The target was ribosome modulation factor from Pseudomonadota.

Target sequence: MEPTEALPEDDRSNDDRQWSLDSLNKAYQQGYMAGLTGHPPSQQPYSAEVLAAAWEAGWDDGEEQYQRLLKSA

Starting nanobody, numbered sequentially along the chain: EVQLVESGGGVVQPGGSLRLSCAASGFTLSRYAMYWYRQAAGIERELIAAIDSDENTAIVDSVKGRFTISRDNSENTMYLQMNSLRAEDTGLYYCARLDREGPGFFFRESRIRSWGQGTLVTVSS

Backbone model:
Amino acid sequence: MEPTEALPEDDRSNDDRQWSLDSLNKAYQQGYMAGLTGHPPSQQPYSAEVLAAAWEAGWDDGEEQYQRLLKSA
Amino acid sequence: EVQLVESGGGVVQPGGSLRLSCAASGFTLSRYAMYWYRQAAGIERELIAAIDSDENTAIVDSVKGRFTISRDNSENTMYLQMNSLRAEDTGLYYCARLDREGPGFFFRESRIRSWGQGTLVTVSS
Repeated sequence: MEPTEALPEDDRSNDDRQWSLDSLNKAYQQGYMAGLTGHPPSQQPYSAEVLAAAWEAGWDDGEEQYQRLLKSA
Repeated sequence: EVQLVESGGGVVQPGGSLRLSCAASGFTLSRYAMYWYRQAAGIERELIAAIDSDENTAIVDSVKGRFTISRDNSENTMYLQMNSLRAEDTGLYYCARLDREGPGFFFRESRIRSWGQGTLVTVSS
């Protein structure tokens, strides 16, 4: 297998289990903001399972922080 | 008792390779998201790689194509294969475990239950 164009974005082999941390963290931060602001987890916008899971993990953390803020008020 | 012990650091020339190991005890490594962080002197610790319980892997863009994260469940050990090392890769490398089981990654350090002691990687000519 010879990469002729050296395009690092192309994962033509089976790389569906290898992800960019930057992309996952972006999804996570979007979920975190949704949870922090009291939005429902049904707002999860991703079809790719791993990105959806990152968003949902962020939502869990944001919702937890939302609940802490409610208790301290 | 949960323990994480990193090893495999050392001094290497630019362009060289190292393989770091993170040996886990007190828990089954494959049930948790596991992380590699690194810290250069005077800089905040940086997340560079992760592997979750379903073997999804994540790599920061600055080392993509050079570093590979993996694990050996029979040895309860995680690895970081580092190739084409550069001076900016110099630092203390830590492994870390998430505070819950299951697939998926969390990206807040408050979710890290356990840290190793770190293993030093020095890339110098």

All structures and effects on binding were computed with a model, and none was measured.

The first step, F107G in the binder's CDR3, lowered predicted affinity. The phenylalanine had rested against target L21, L24, N25 and Y28, and with glycine the binder could not be placed reliably. The ring probably served as a hydrophobic anchor.

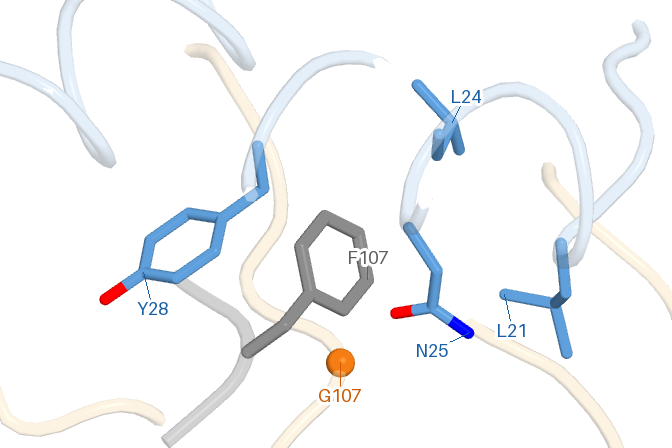
F107G is shown with the old side chain in gray, the new in orange, and target L21, L24, N25 and Y28 in blue. The close-ups each come from a single predicted structure, whose polar contacts are dashed; some don't hold up in repeat predictions, and the text doesn't count them.

With N56R+I59Y in CDR2, the modelled interaction got weaker. R56 formed a salt bridge to target E49, and Y59 kept the backbone hydrogen bonds to target W19 and L21, but the binder's framework residue D61 lost its hold on target S20 and D22. This step alone could not assign the cost to either change.

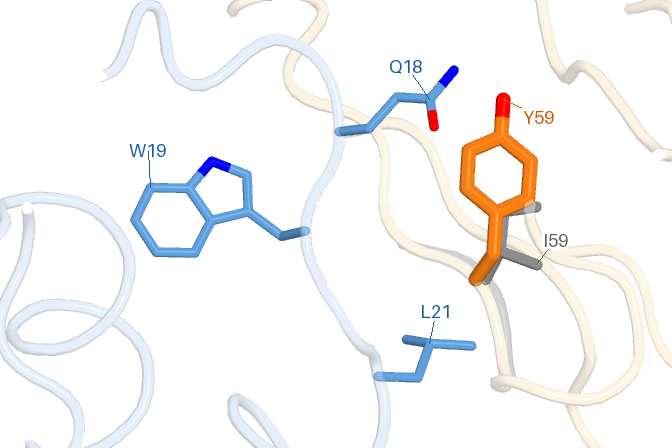
I59Y is shown with target Q18, W19 and L21.

T57N left predicted affinity about the same and was not kept. Asparagine retained the backbone pairing with target W19 and leaned on Q18, perhaps offsetting the loss of threonine's hydrogen bonds to target R17.

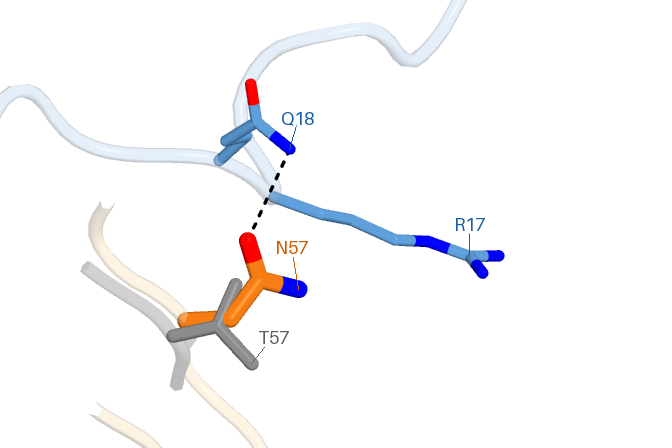
T57N is shown beside target R17 and Q18.

A58G in CDR2 improved the modelled interface, and this variant became the parent sequence. Alanine had sat against target W19 and L21, which glycine only grazed. Reduced contact does not explain a gain, though removing the methyl group may have eased the neighbouring backbone pairing.

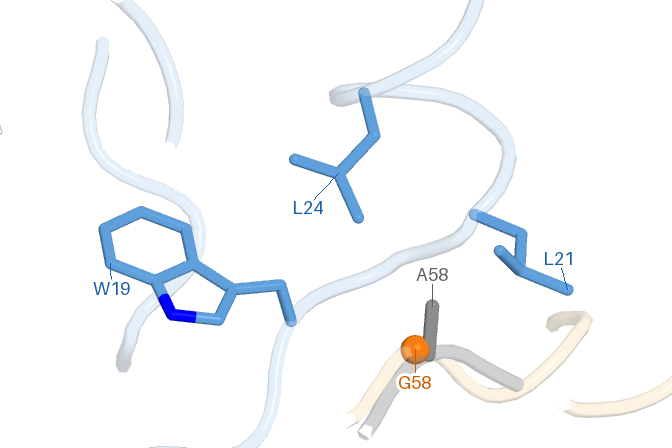
A58G is shown with target W19, L21 and L24.

The predicted effect of F107L was negative. Leucine still met target L24, N25 and Y28 but no longer reached L21, suggesting that this patch needed the ring's reach as well as its hydrophobicity.

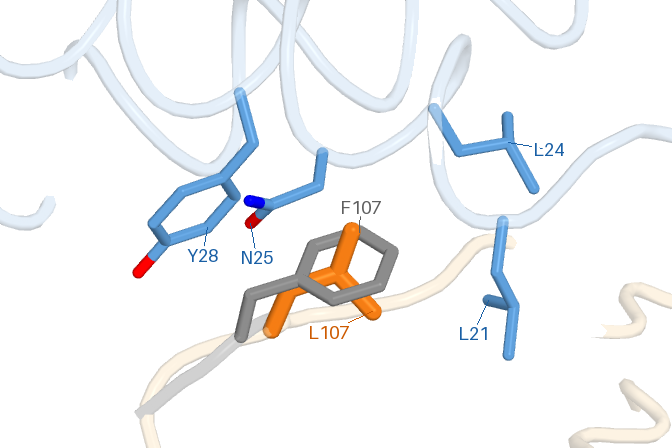
F107L is shown among target L21, L24, N25 and Y28.

N56W+T57E made no clear difference to predicted affinity, so the parent sequence stood. Where asparagine had contacted target V50, tryptophan also covered R17 and W19. E57 kept the backbone pairing but exchanged threonine's additional hydrogen bond to target R17 for one to Q18. The changes may have been individually neutral or may have cancelled.

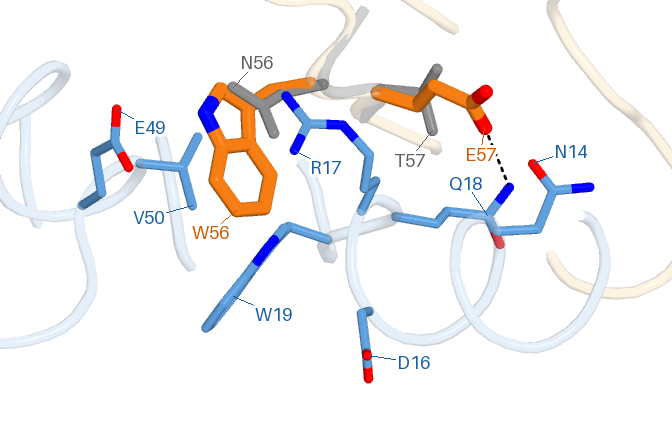
N56W+T57E is shown with target R17, Q18, W19, E49 and V50.

R108W in CDR3 was expected to reduce affinity sharply. Arginine had lain against target Y28 and D61, close to the like-charged R68, and the variant had no dependable binding geometry. The rigid indole may have been too bulky for this site.

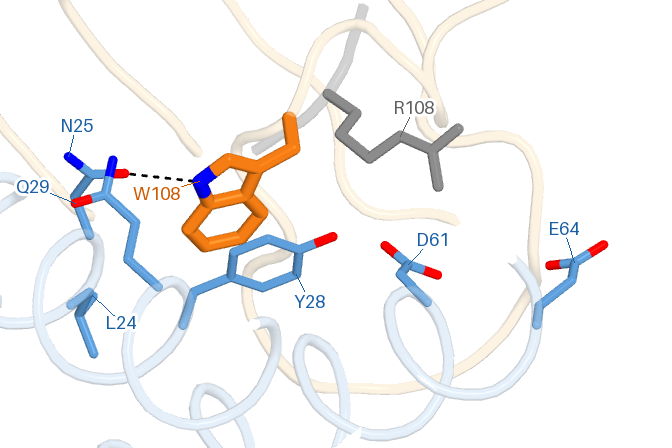
R108W is shown near target Y28, Q29, D61 and E64.

T57S left the modelled interaction essentially as strong as before and was not adopted. Serine preserved the backbone pairing with target R17 and W19 but lost the additional bond to R17, which apparently mattered little.

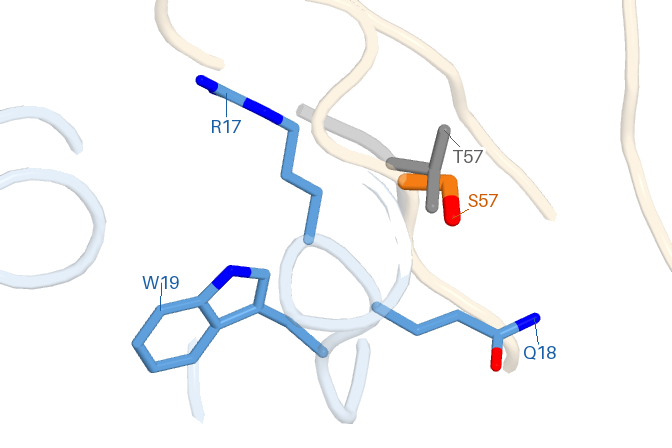
T57S is shown alongside target R17, Q18 and W19.

With R108F, predicted affinity was lower. Phenylalanine kept contact with target Y28 and D61, added Y32 and removed the positive charge near R68. These contacts do not explain the decline, but neither aromatic residue tried here had helped.

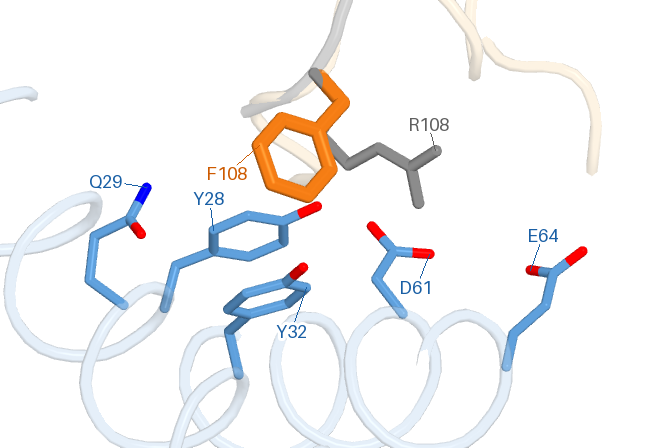
R108F is shown with target Y28, Y32 and D61.

F106V+R108S had a positive predicted effect, and both changes entered the parent sequence. V106 kept target Y28 but gave up A57 and D61, while S108 only brushed Y28. Meanwhile binder R100 gained a salt bridge to target D61, binder R111 settled against the same aspartate, and binder F105 reached target V50. The smaller side chains may have let the rest of CDR3 fit more closely.

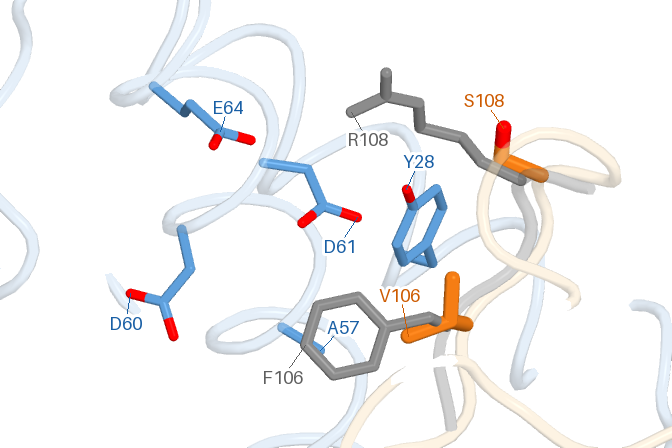
F106V+R108S is shown with target Y28, A57, D60, D61 and E64.

D54E in CDR2 was neutral for predicted affinity and was left behind. Aspartate had made a backbone hydrogen bond to target R17, whereas glutamate found no stable partner, so that bond was probably a minor contributor.

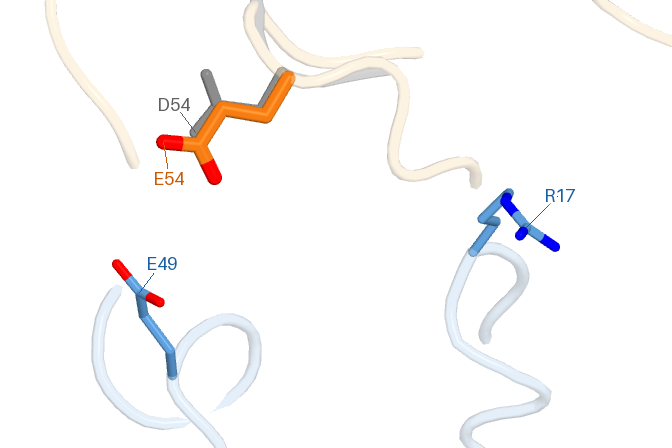
D54E is shown near target R17 and E49.

N56W on its own strengthened the modelled interaction and joined the parent sequence. Contact spread from target V50 to R17, W19 and E49 as well. The broad indole presumably buried enough surface to outweigh binder D54 now lying near the like-charged target E49. Its earlier neutral showing could have reflected either the accompanying T57E or the different CDR3.

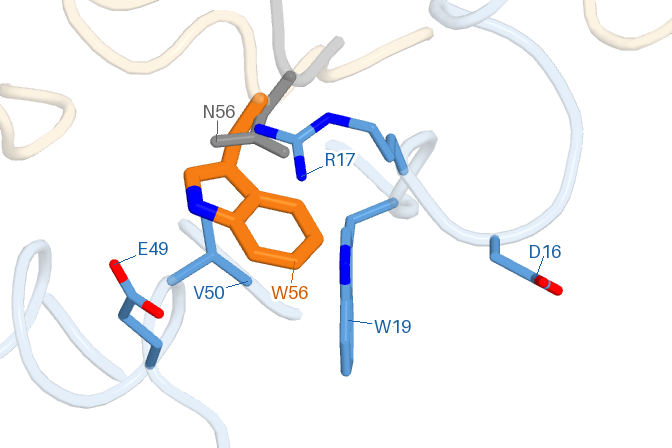
N56W is shown among target R17, W19, E49 and V50.

Under the double reversion W56N+G58A, the modelled interface deteriorated greatly. Binder position 56 shrank back to touching target V50, and binder R100 lost its bonds to target A57 and D61. Alanine regained target W19 and L21, and binder D61 bonded to target S20 and D22 again, without making up the difference. The result agreed with the separate gains from A58G and N56W.

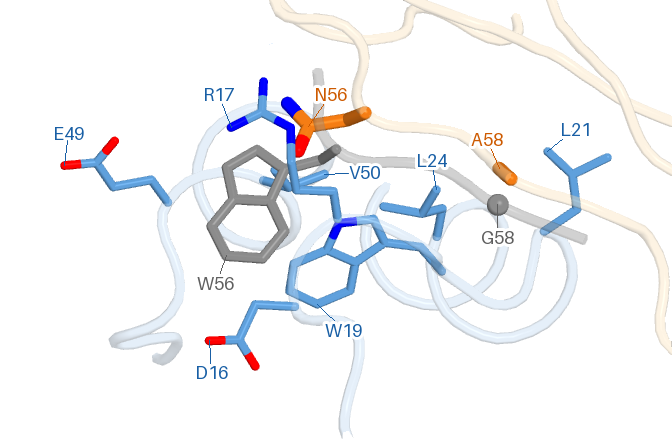
W56N+G58A is shown with target R17, W19, L21, E49 and V50.

F107N made predicted affinity much lower. With a small polar amide replacing the ring on target L21, L24, N25 and Y28, no trustworthy arrangement of the complex emerged. This again pointed to a need for a large nonpolar side chain.

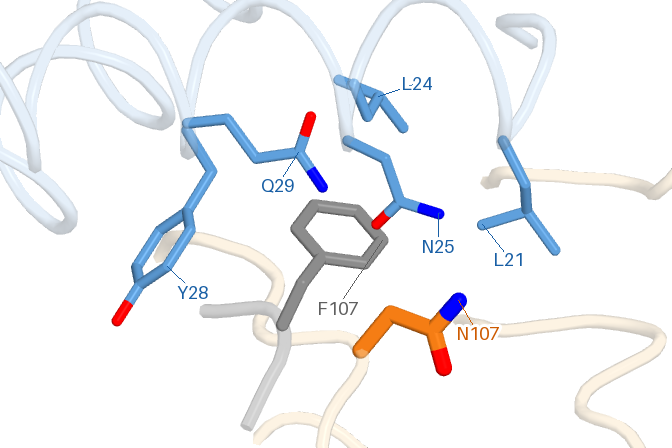
F107N is shown with target L21, L24, N25 and Y28.

The predicted effect of V106F was strongly negative. Phenylalanine again extended beyond target Y28 to A57 and D61, while binder R100 lost its bonds to those two residues and paired with target D60 instead. This isolated the value of valine in the parent sequence, and suggested that the larger ring competed with R100 for the same surface.

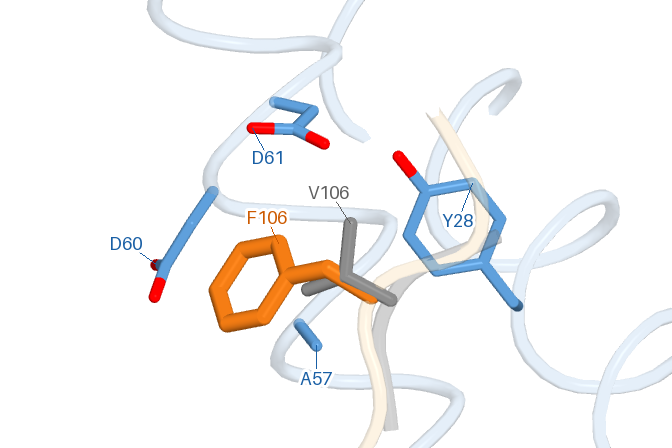
V106F is shown beside target Y28, A57, D60 and D61.

T57W+R111H made the modelled interaction far weaker. W57 kept its backbone pairing and added a hydrogen bond to target N14, but binder I59 lost its pairing with target W19 and L21. In CDR3, histidine offered a hydrogen bond to target D61 in place of arginine's salt bridges to D61 and E64. Either loss could have been responsible.

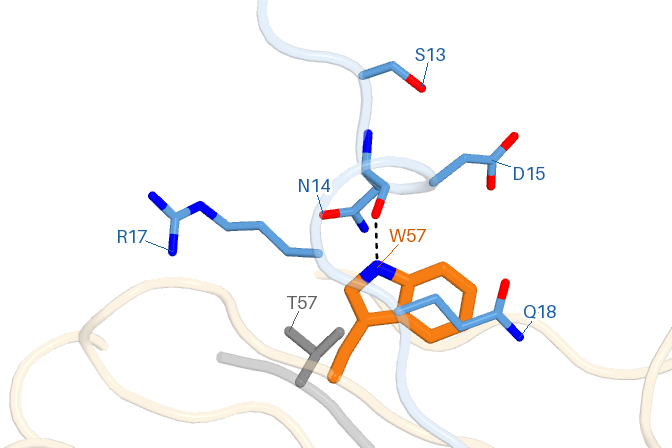
T57W is shown with target N14, R17 and Q18.

T57W+F107I was expected to reduce affinity greatly. The binder's position became uncertain, so no new contacts could be trusted. Losing the ring on target L21, L24, N25 and Y28 was a plausible cause, given the other changes at binder position 107, but tryptophan may have contributed.

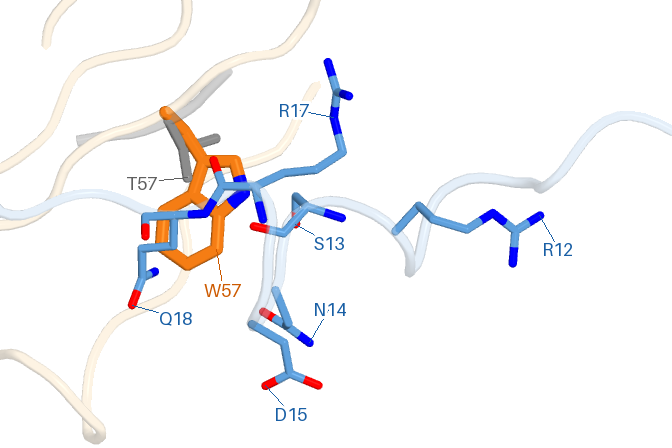
T57W is shown laid onto the parent sequence's pose, near target N14, R17 and Q18.

With R111Y, predicted affinity fell steeply. Tyrosine hydrogen-bonded to target D61 and E64 but could not reproduce arginine's salt bridges, and binder R100 lost its bond to the backbone of target A57. The acidic patch seemed to need a positive charge in addition to a hydrogen-bond donor.

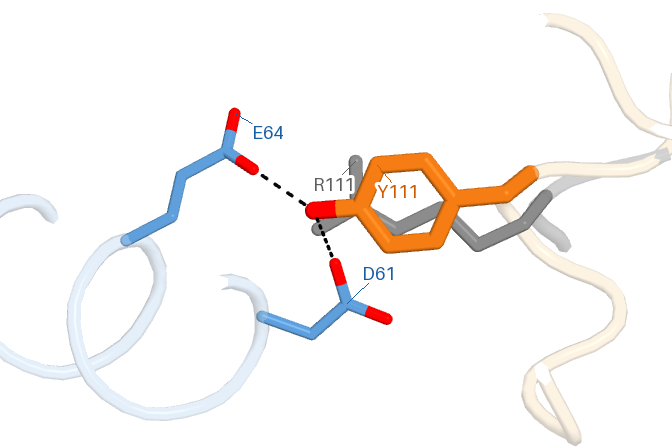
R111Y is shown with target D61 and E64.

I59Y alone weakened the modelled interaction. Like isoleucine, tyrosine touched target Q18 and paired through its backbone with W19 and L21, and binder V60 even gained contact with target L21. The contacts offered no explanation, though the result suggested that I59Y had contributed to the decline with N56R+I59Y.

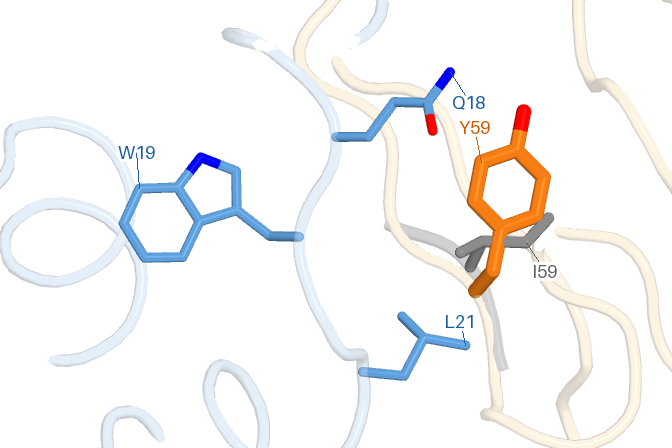
I59Y is shown beside target Q18, W19 and L21.

The best design overall carried N56W+A58G+F106V+R108S. Its predicted affinity was far higher than that of the starting nanobody, and its interface was modelled with confidence.

Final sequence: EVQLVESGGGVVQPGGSLRLSCAASGFTLSRYAMYWYRQAAGIERELIAAIDSDEWTGIVDSVKGRFTISRDNSENTMYLQMNSLRAEDTGLYYCARLDREGPGFVFSESRIRSWGQGTLVTVSS

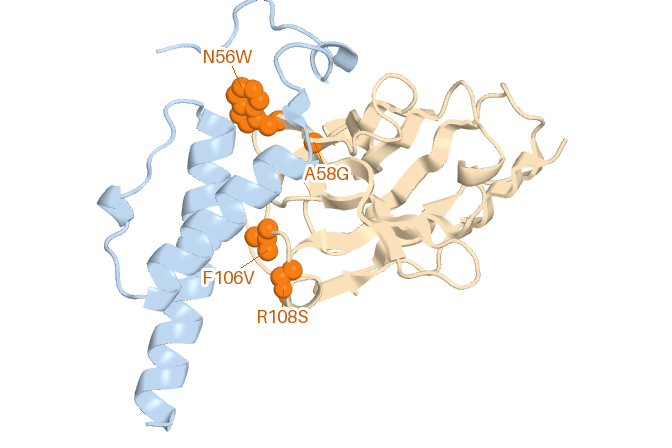
The whole final complex is shown with the target in pale blue, the binder in pale orange, and the side chains that differ from the start as orange spheres.

Taken together, the predictions favored a binder that engaged three parts of the target. Along target R17 to L21, they favored backbone pairing through binder T57 and I59, with glycine between them and a broad tryptophan at 56 covering target R17, W19, E49 and V50. Binder position 57 tolerated serine or asparagine, and 54 tolerated glutamate. On the helical surface formed by target L21, L24, N25 and Y28, they favored phenylalanine at binder position 107, supported by L47, F105 and V106. At the acidic target residues D61 and E64, they favored positive charge from binder R100 and R111, with small residues at 106 and 108 probably leaving those arginines room.

The predictions argued against replacing binder F107 with anything smaller, giving up the charge at 111, placing aromatic rings at 106 or 108, or putting tyrosine at 59. Tryptophan at binder position 57 appeared only in much poorer variants, but it was never tested alone.